Designing a nanobody against a Clostridioides difficile ArsR/SmtB regulator

The target is an ArsR/SmtB family transcription factor from Clostridioides difficile: MEQVKYEEMSNIFKALSDSNRIKIVDLLYKNGETCACNLLDEFNISQPTLSHHLKVLSDTGILLQRKEANWIHYRINDEKIIEIKEFFNNISK

The starting nanobody, numbered sequentially along its chain: QVQLQESGGGLVQPGGSLRLSCAASGSISKDYLMGWYRQTPGNQRELVATIFSGGYKNYADSLKGRFTISRENAENTVYLQMNSLKPEDTAIYYCKYRDGDGDDPGETYWGQGTQVTVSS

Co-folded model of the target and the binder:
């Protein structure tokens, strides 16, 4: 159990160690659930690069996906964010 | 289908201000992107500012601090406040809408453009 938590948290930090991925998280937090069709224009990156970033964030549970009518929509997983906050709170105790 | 109505352009002296507005009507969804682009003759349209339906904003780096994008929550209308205008801001300003949901997700709509001229 403890080793699984450390590995999961390490993967989360790796996923957040890119400035574009941090910006994606910030945009989704401030805007809410967003269609992938609107994300590409805001980052000046290629579609494959954006898809890679979204996959990395989704694989760790930071983002949740909803496929609707051939479009993927992304949103922040609030439960995962709470988990990250609690990890840091336990360190400071 | 979405229709865009732009207004607020005109002639202004250097250092002056203008406020552009763009009202979107038709099949407006809850998840959209709106914004302003500008174009001078012989050049591609360039980003000025965008705002997402949830309030996230983005600006061209060179325009930060002089231009502010905002939105009326109840009316699907976005505004561009342009301050400290310079002759190089002279351009046709186009409103952009892109739906993230609804009938035409991913489709981009453009307004007809409004001329802004900064000259003494």
């Amino acid at each position: 159990m403890e080793q699984v938590k450390y590995e999961e948290m390490s993967n989360i930090f790796k996923a957040l160690s890119d400035s574009n991925r941090i910006k994606i998280v910030d945009l989704l937090y401030k805007n809410g659930e967003t269609c992938a069709c609107n994300l590409l224009d805001e980052f000046n990156i290629s579609q494959p690069t954006l898809s890679h970033h979204l996959k990395v964030l989704s694989d760790t549970g930071i983002l949740l996906q909803r496929k609707e009518a051939n479009w993927i929509h992304y949103r922040i997983n609030d439960e995962k964010i709470i988990e990250i906050k609690e990890f840091f709170n336990n360190i400071s105790k | 289908q979405v229709q865009l109505q732009e207004s607020g352009g005109g002639l202004v002296q250097p250092g002056g201000s203008l406020r552009l507005s763009c009202a979107a009507s038709g099949s407006i969804s809850k998840d959209y992107l709106m914004g302003w682009y500008r174009q001078t003759p012989g050049n591609q349209r360039e980003l000025v500012a965008t705002i997402f339906s949830g309030g996230y904003k983005n600006y061209a780096d060179s325009l930060k601090g002089r231009f502010t994008i905002s939105r009326e929550n109840a009316e699907n209308t976005v505004y561009l406040q342009m301050n400290s205008l310079k002759p190089e801001d002279t351009a046709i300003y186009y409103c952009k809408y892109r739906d993230g949901d609804g009938d035409d997700p991913g489709e981009t709509y453009w307004g007809q453009g409004t001329q802004v001229t900064v000259s003494s």

All structures and outcomes here come from computer predictions, not measurements.

1. Q: What happens when the binder's Arg98, in CDR3, is changed to Gly? A: The edit is predicted to be very harmful. Arg98 rests against the target's Asn38 and forms a salt bridge with its Asp41. Glycine can do neither, and the mutant has no reliable modelled placement. The starting design remains the parent, the best design so far.

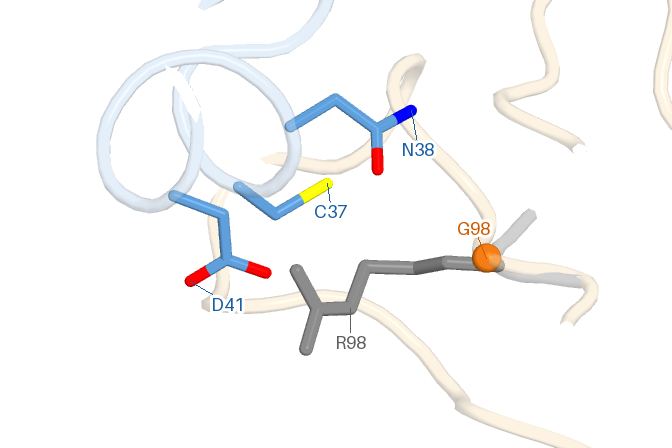
Arg98 to Gly near Cys37, Asn38 and Asp41, with the old side chain gray, the new one orange and target residues blue. Here and below, any dashes link polar atoms that lie close in one sampled model; the discussion ignores those that don't recur across predictions.

2. Q: How does the neighbouring CDR3 edit, Asp99 to His, fare? A: It is predicted to be helpful. Both side chains only graze the target's Cys37 and Asn38, and the binder's Asp31 loses its hydrogen bond to the target's Cys35 backbone, so the contacts do not explain the gain. His99 joins the parent.

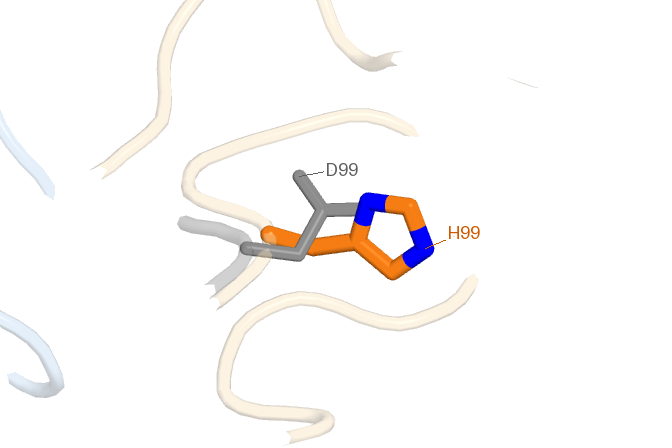
Asp99 to His, with no target residue close enough to draw.

3. Q: What about Tyr32 to Ala in CDR1, Phe52 to Tyr in CDR2 and Asp101 to Tyr in CDR3? A: Together they are predicted to be very harmful, and no dependable complex emerges. Tyr32 and Asp101 hardly reach the target, whereas Phe52 packs against its Leu27, Asn31, Asn38 and Glu42. An added hydroxyl might crowd that site, but no single edit can be blamed. The parent stays.

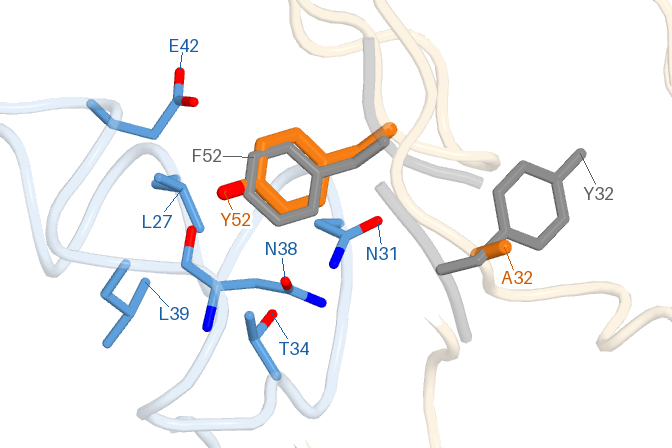
Phe52 to Tyr and Tyr32 to Ala, with target residues including Leu27, Asn31, Asn38 and Glu42.

4. Q: What follows from Tyr32 to Asn and Leu33 to Val in CDR1, with Pro105 to Ala in CDR3? A: This set is predicted to be helpful. Position 32 gives up a faint contact with the target's Asn38, while Val33 still packs there. Ala105 loses proline's packing on the target's Trp71 but keeps the backbone hydrogen bond to it. Nothing here clearly explains the gain or singles out one edit. All three are carried forward.

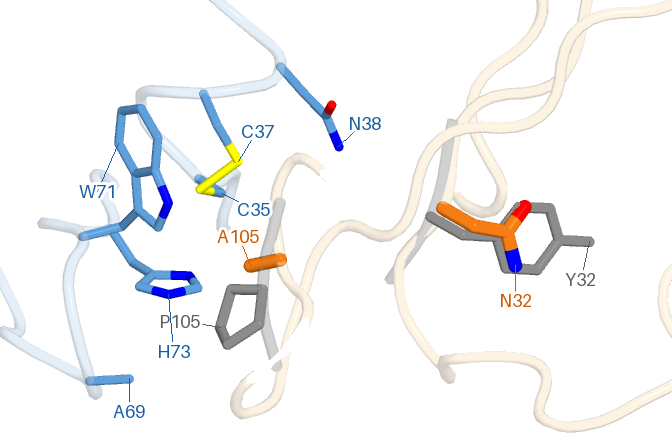
Pro105 to Ala and Tyr32 to Asn, with target residues including Cys37, Asn38 and Trp71.

5. Q: What does Gly106 to Val do in CDR3? A: The prediction is that it is very harmful. Valine packs on the target's Cys37, which glycine only brushes, and new polar contacts appear elsewhere. However, the binder's Ala105 loses its bond to Trp71 and its Arg98 stops packing on Asn38. The branched, greasy side chain may distort the loop. The parent keeps Gly106.

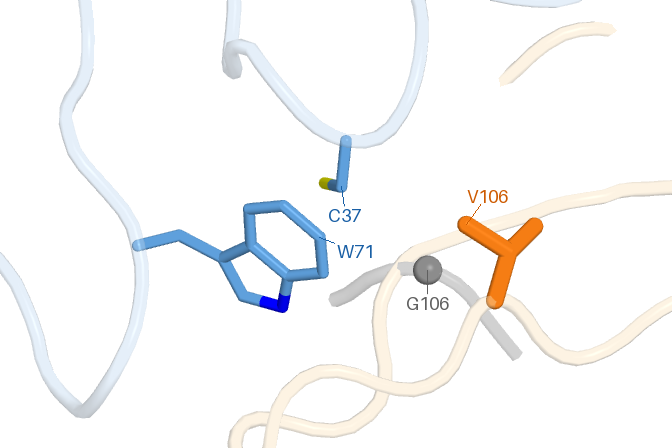
Gly106 to Val beside the target's Cys37 and Trp71.

6. Q: How do three CDR3 edits, Lys96 to Met, Gly100 to Glu and Gly106 to Asp, fare together? A: They are predicted to be very harmful, leaving the binding arrangement uncertain. Methionine cannot replace Lys96's salt bridge to the target's Asp41, and two acids replace glycines that only skim the surface. A more negative loop may suit this acidic patch poorly, though the effects cannot be separated. None is kept.

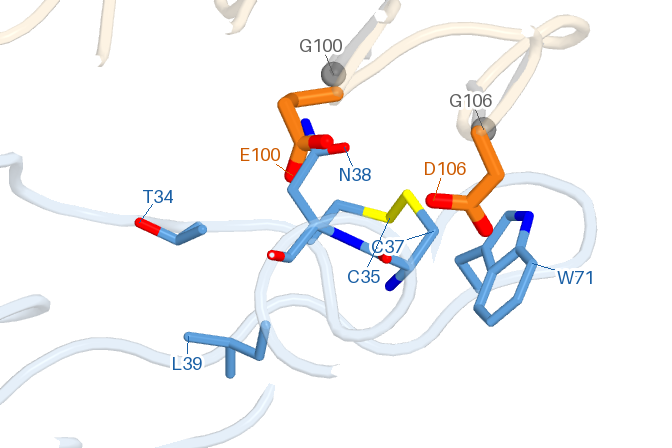
Gly100 to Glu and Gly106 to Asp, with target residues including Cys35, Cys37, Asn38 and Trp71.

7. Q: And Gly100 to Ser alone? A: This edit is predicted to be harmful. Gly100 lies lightly against the target's Cys35, Asn38 and His73, and serine adds a hydrogen bond to Asn38. Perhaps glycine's small size or flexible backbone is worth more than that bond. Gly100 stays.

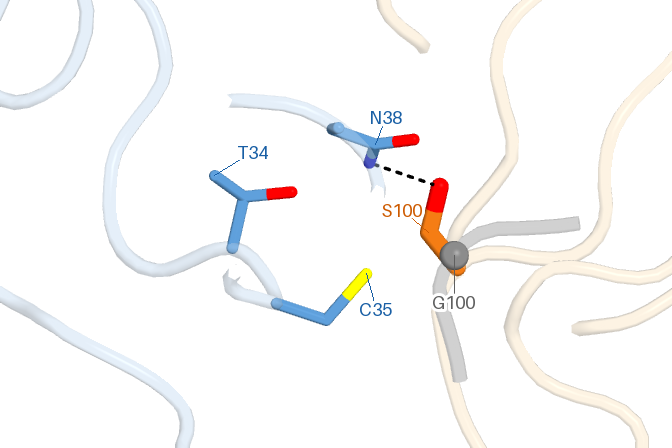
Gly100 to Ser near the target's Thr34, Cys35 and Asn38.

8. Q: What comes of Asn58 to Arg in CDR2? A: The mutant is rejected, as the edit is predicted to be very harmful. Asn58 packs on and hydrogen-bonds to the target's Glu42. Arginine keeps the packing, bonds to Glu42's backbone and adds a salt bridge. These contacts look favorable and leave the setback unexplained.

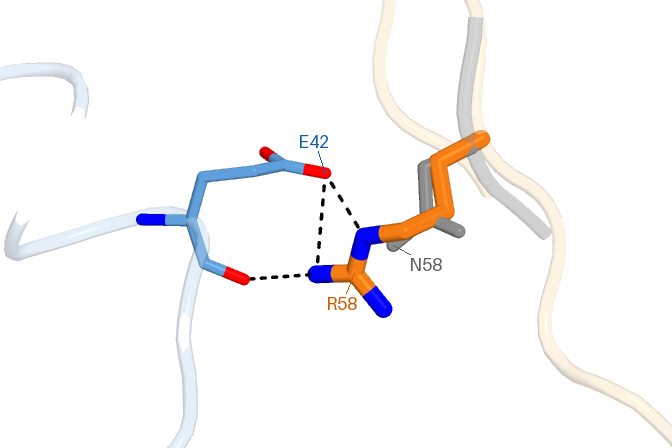
Asn58 to Arg beside the target's Glu42.

9. Q: What if Val33 to Tyr, Asn58 to Lys and Arg98 to Met change all three CDRs at once? A: The combination is predicted to be very harmful, with no trustworthy fit. In the parent, Val33 packs on the target's Asn38, Asn58 bonds to Glu42, and Arg98 engages Asn38 and Asp41. Losing Arg98's charged tip is a plausible cause, given mutant 1, but the other edits may contribute. The parent is unchanged.

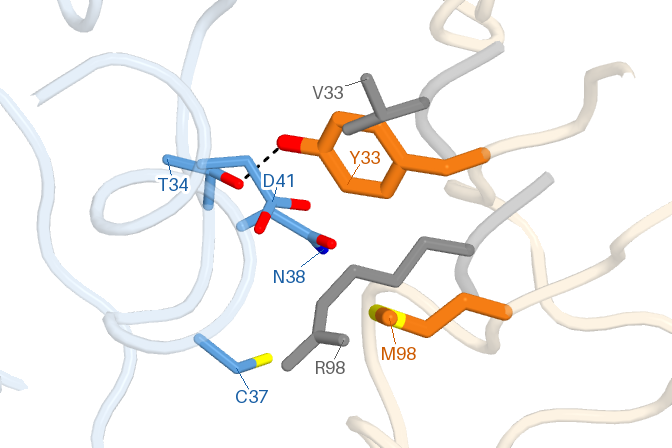
Val33 to Tyr and Arg98 to Met near the target's Thr34, Cys37, Asn38 and Asp41.

10. Q: How does CDR2 respond to Phe52 to Leu, Ser53 to Asn and Asn58 to Arg? A: These edits are predicted to be very harmful, and the mutant finds no convincing position. Leucine removes the flat ring lying against the target's Leu27, Asn31 and Glu42, while Ser53 had only grazed Asn31. Arg58 already fares badly alone, so the other two cannot be judged. All are dropped.

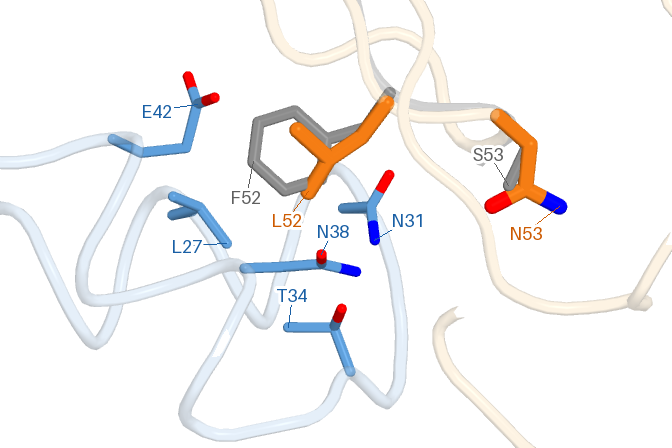
Phe52 to Leu and Ser53 to Asn, with target residues including Leu27, Asn31 and Glu42.

11. Q: What does Gly106 to Asp do by itself? A: It is predicted to be harmless, making about no difference. Aspartate packs on the target's Cys37 and Trp71, and the binder's Gly102 backbone gains a hydrogen bond to the target's Glu68. Ala105 loses its bond to Trp71, as with valine, so neither that loss nor simply having a side chain explains mutant 5. The parent retains glycine.

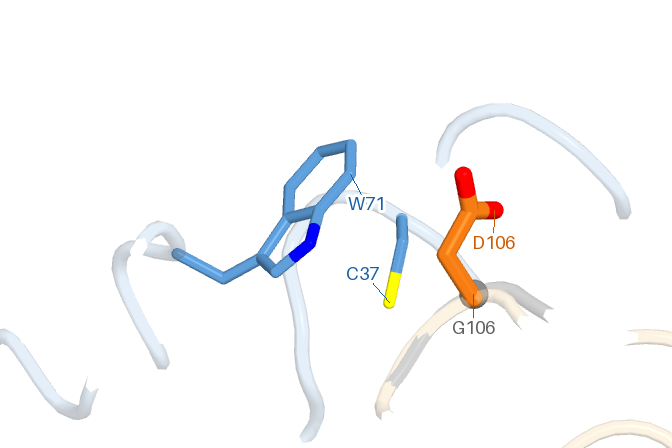
Gly106 to Asp beside the target's Cys37 and Trp71.

12. Q: What is the effect of Thr108 to Pro, late in CDR3? A: Proline is predicted to be helpful, although neither residue steadily touches the target. The binder's Asp31 gains hydrogen bonds to the target's Asn38 and Cys35 backbone, and Thr50 packs on Glu42, while Arg98 stops packing on Asn38. Proline may act indirectly by stiffening the loop. This mutant becomes the parent.

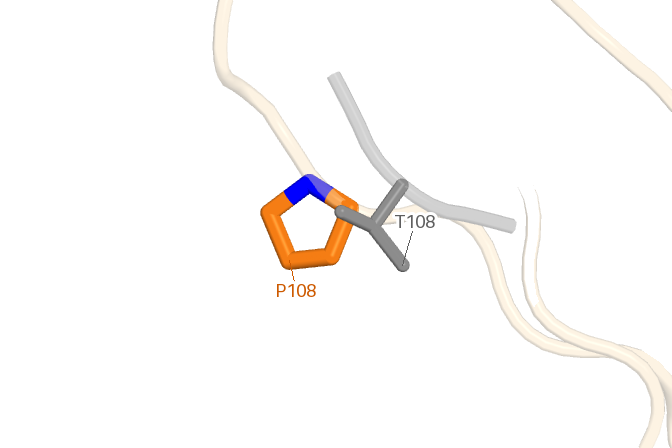
Thr108 to Pro, with no target residue close enough to draw.

13. Q: How does Ala105 to Gly fare in CDR3? A: Removing this methyl group is predicted to be very harmful. The backbone hydrogen bond to the target's Trp71 disappears, as do Gly100's bond to His73 and Thr50's packing on Glu42. The binder's Gly55 gains a bond to Asn31. Glycine may loosen a loop that alanine or proline holds in shape. Ala105 stays.

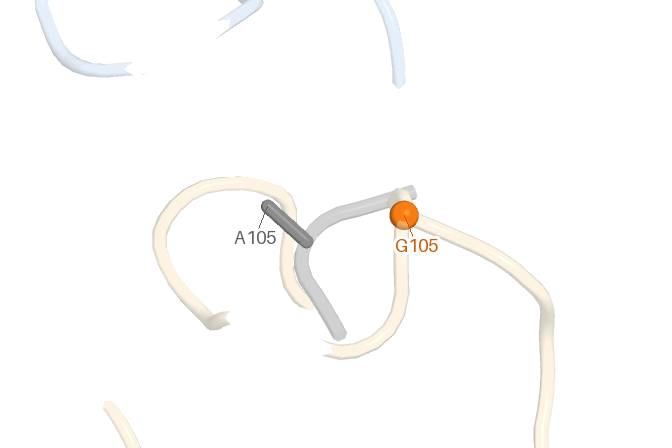
Ala105 to Gly, with no target residue close enough to draw.

14. Q: What about Gly54 to Ala in CDR2? A: Adding this methyl group is predicted to be harmful. Packing on the target's Asn31 replaces a backbone hydrogen bond to it. The binder's Tyr37 and Asn58 gain hydrogen bonds, but its Asp31 loses hold of the target's Thr34 and Cys35, suggesting that the binder shifts. Gly54 is retained.

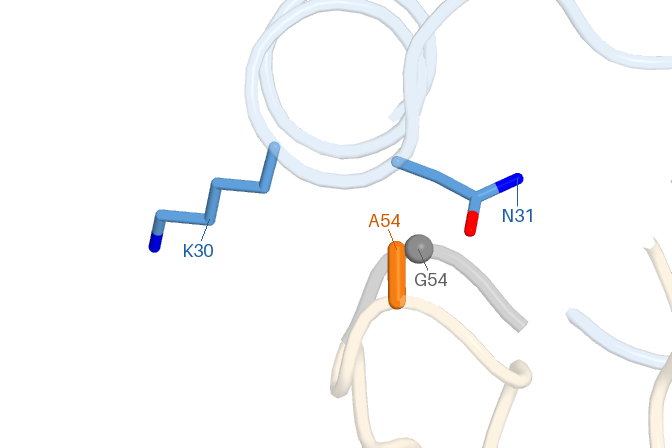
Gly54 to Ala near the target's Lys30 and Asn31.

15. Q: What happens with Arg98 to Gln? A: This edit is predicted to be very harmful, and no reliable complex forms in the model. Glutamine is polar but shorter and neutral, so it cannot make the salt bridge to the target's Asp41. Alongside the glycine and methionine mutants, this suggests that arginine's charge and reach matter. The parent keeps Arg98.

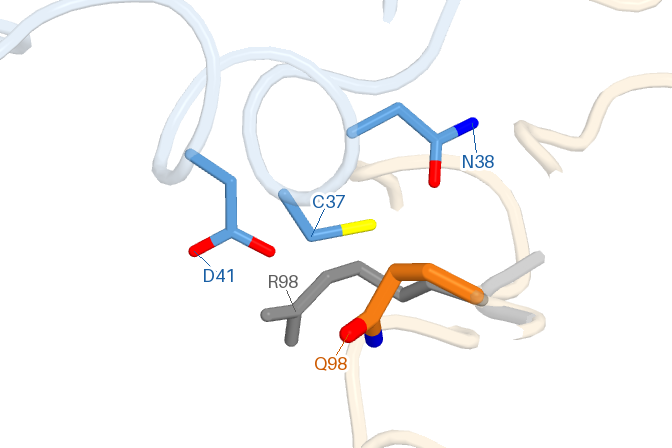
Arg98 to Gln near the target's Cys37, Asn38 and Asp41.

16. Q: What does Gly100 to His do? A: Histidine is predicted to be very harmful. It packs on the target's Cys35 and Cys37, but the backbone hydrogen bond to His73 is lost. So are Ala105's bond to Trp71, Thr50's packing on Glu42 and Phe52's packing on Leu39. With serine also unfavorable, this spot seems to leave little room for a side chain. Gly100 stays.

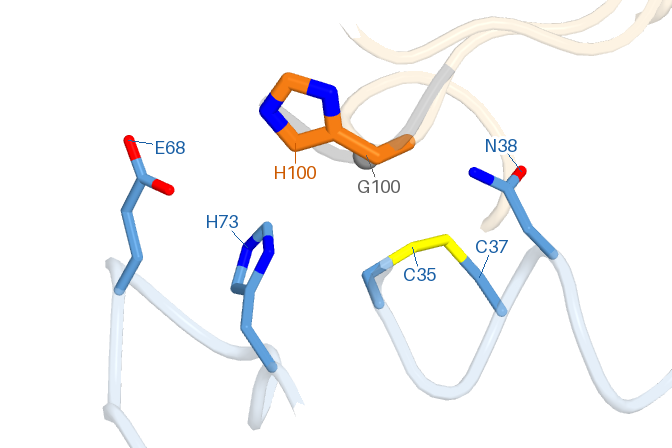
Gly100 to His, with target residues including Cys35, Cys37 and His73.

The best design is mutant 12, predicted to be far better than the start. It carries Tyr32 to Asn, Leu33 to Val, Asp99 to His, Pro105 to Ala and Thr108 to Pro: QVQLQESGGGLVQPGGSLRLSCAASGSISKDNVMGWYRQTPGNQRELVATIFSGGYKNYADSLKGRFTISRENAENTVYLQMNSLKPEDTAIYYCKYRHGDGDDAGEPYWGQGTQVTVSS

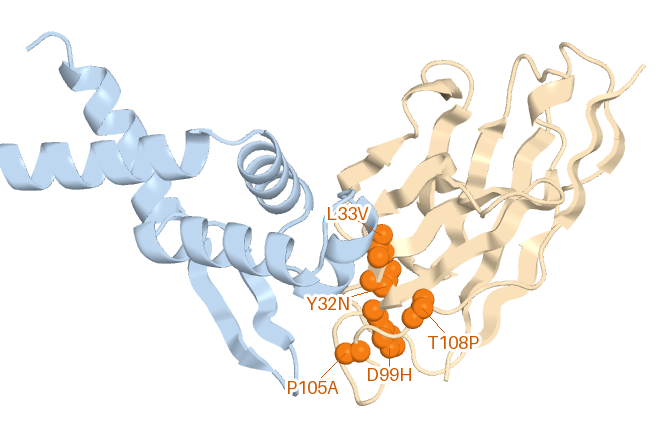
The final complex, with the target pale blue, the binder pale orange and side chains that differ from the start as orange spheres.

What does this target want from a binder? The predictions favor positive side chains at binder positions 96 and 98 facing the target's helical Asp41, with the firmest evidence for Arg98. They favor small polar residues, Thr50 and Asn58, at the target's Glu42. The binder's aromatic Phe52 and Tyr56 cover the area around Leu27 and Asn31, while its Val33 packs on Asn38 and its Asp31 hydrogen-bonds to Thr34, Cys35 and Asn38. These preferences rest partly on modelled contacts alone.

Backbone fit also appears important. The predictions favor Gly54 at the target's Asn31, and Gly100 and Ala105 at its strand residues His73 and Trp71, supported by His99 and Pro108, which have little or no direct contact. They argue against removing Arg98, adding side chains at 54 or 100, and placing arginine at 58, glycine at 105 or valine at 106. An extra contact alone is no assurance of better predicted binding.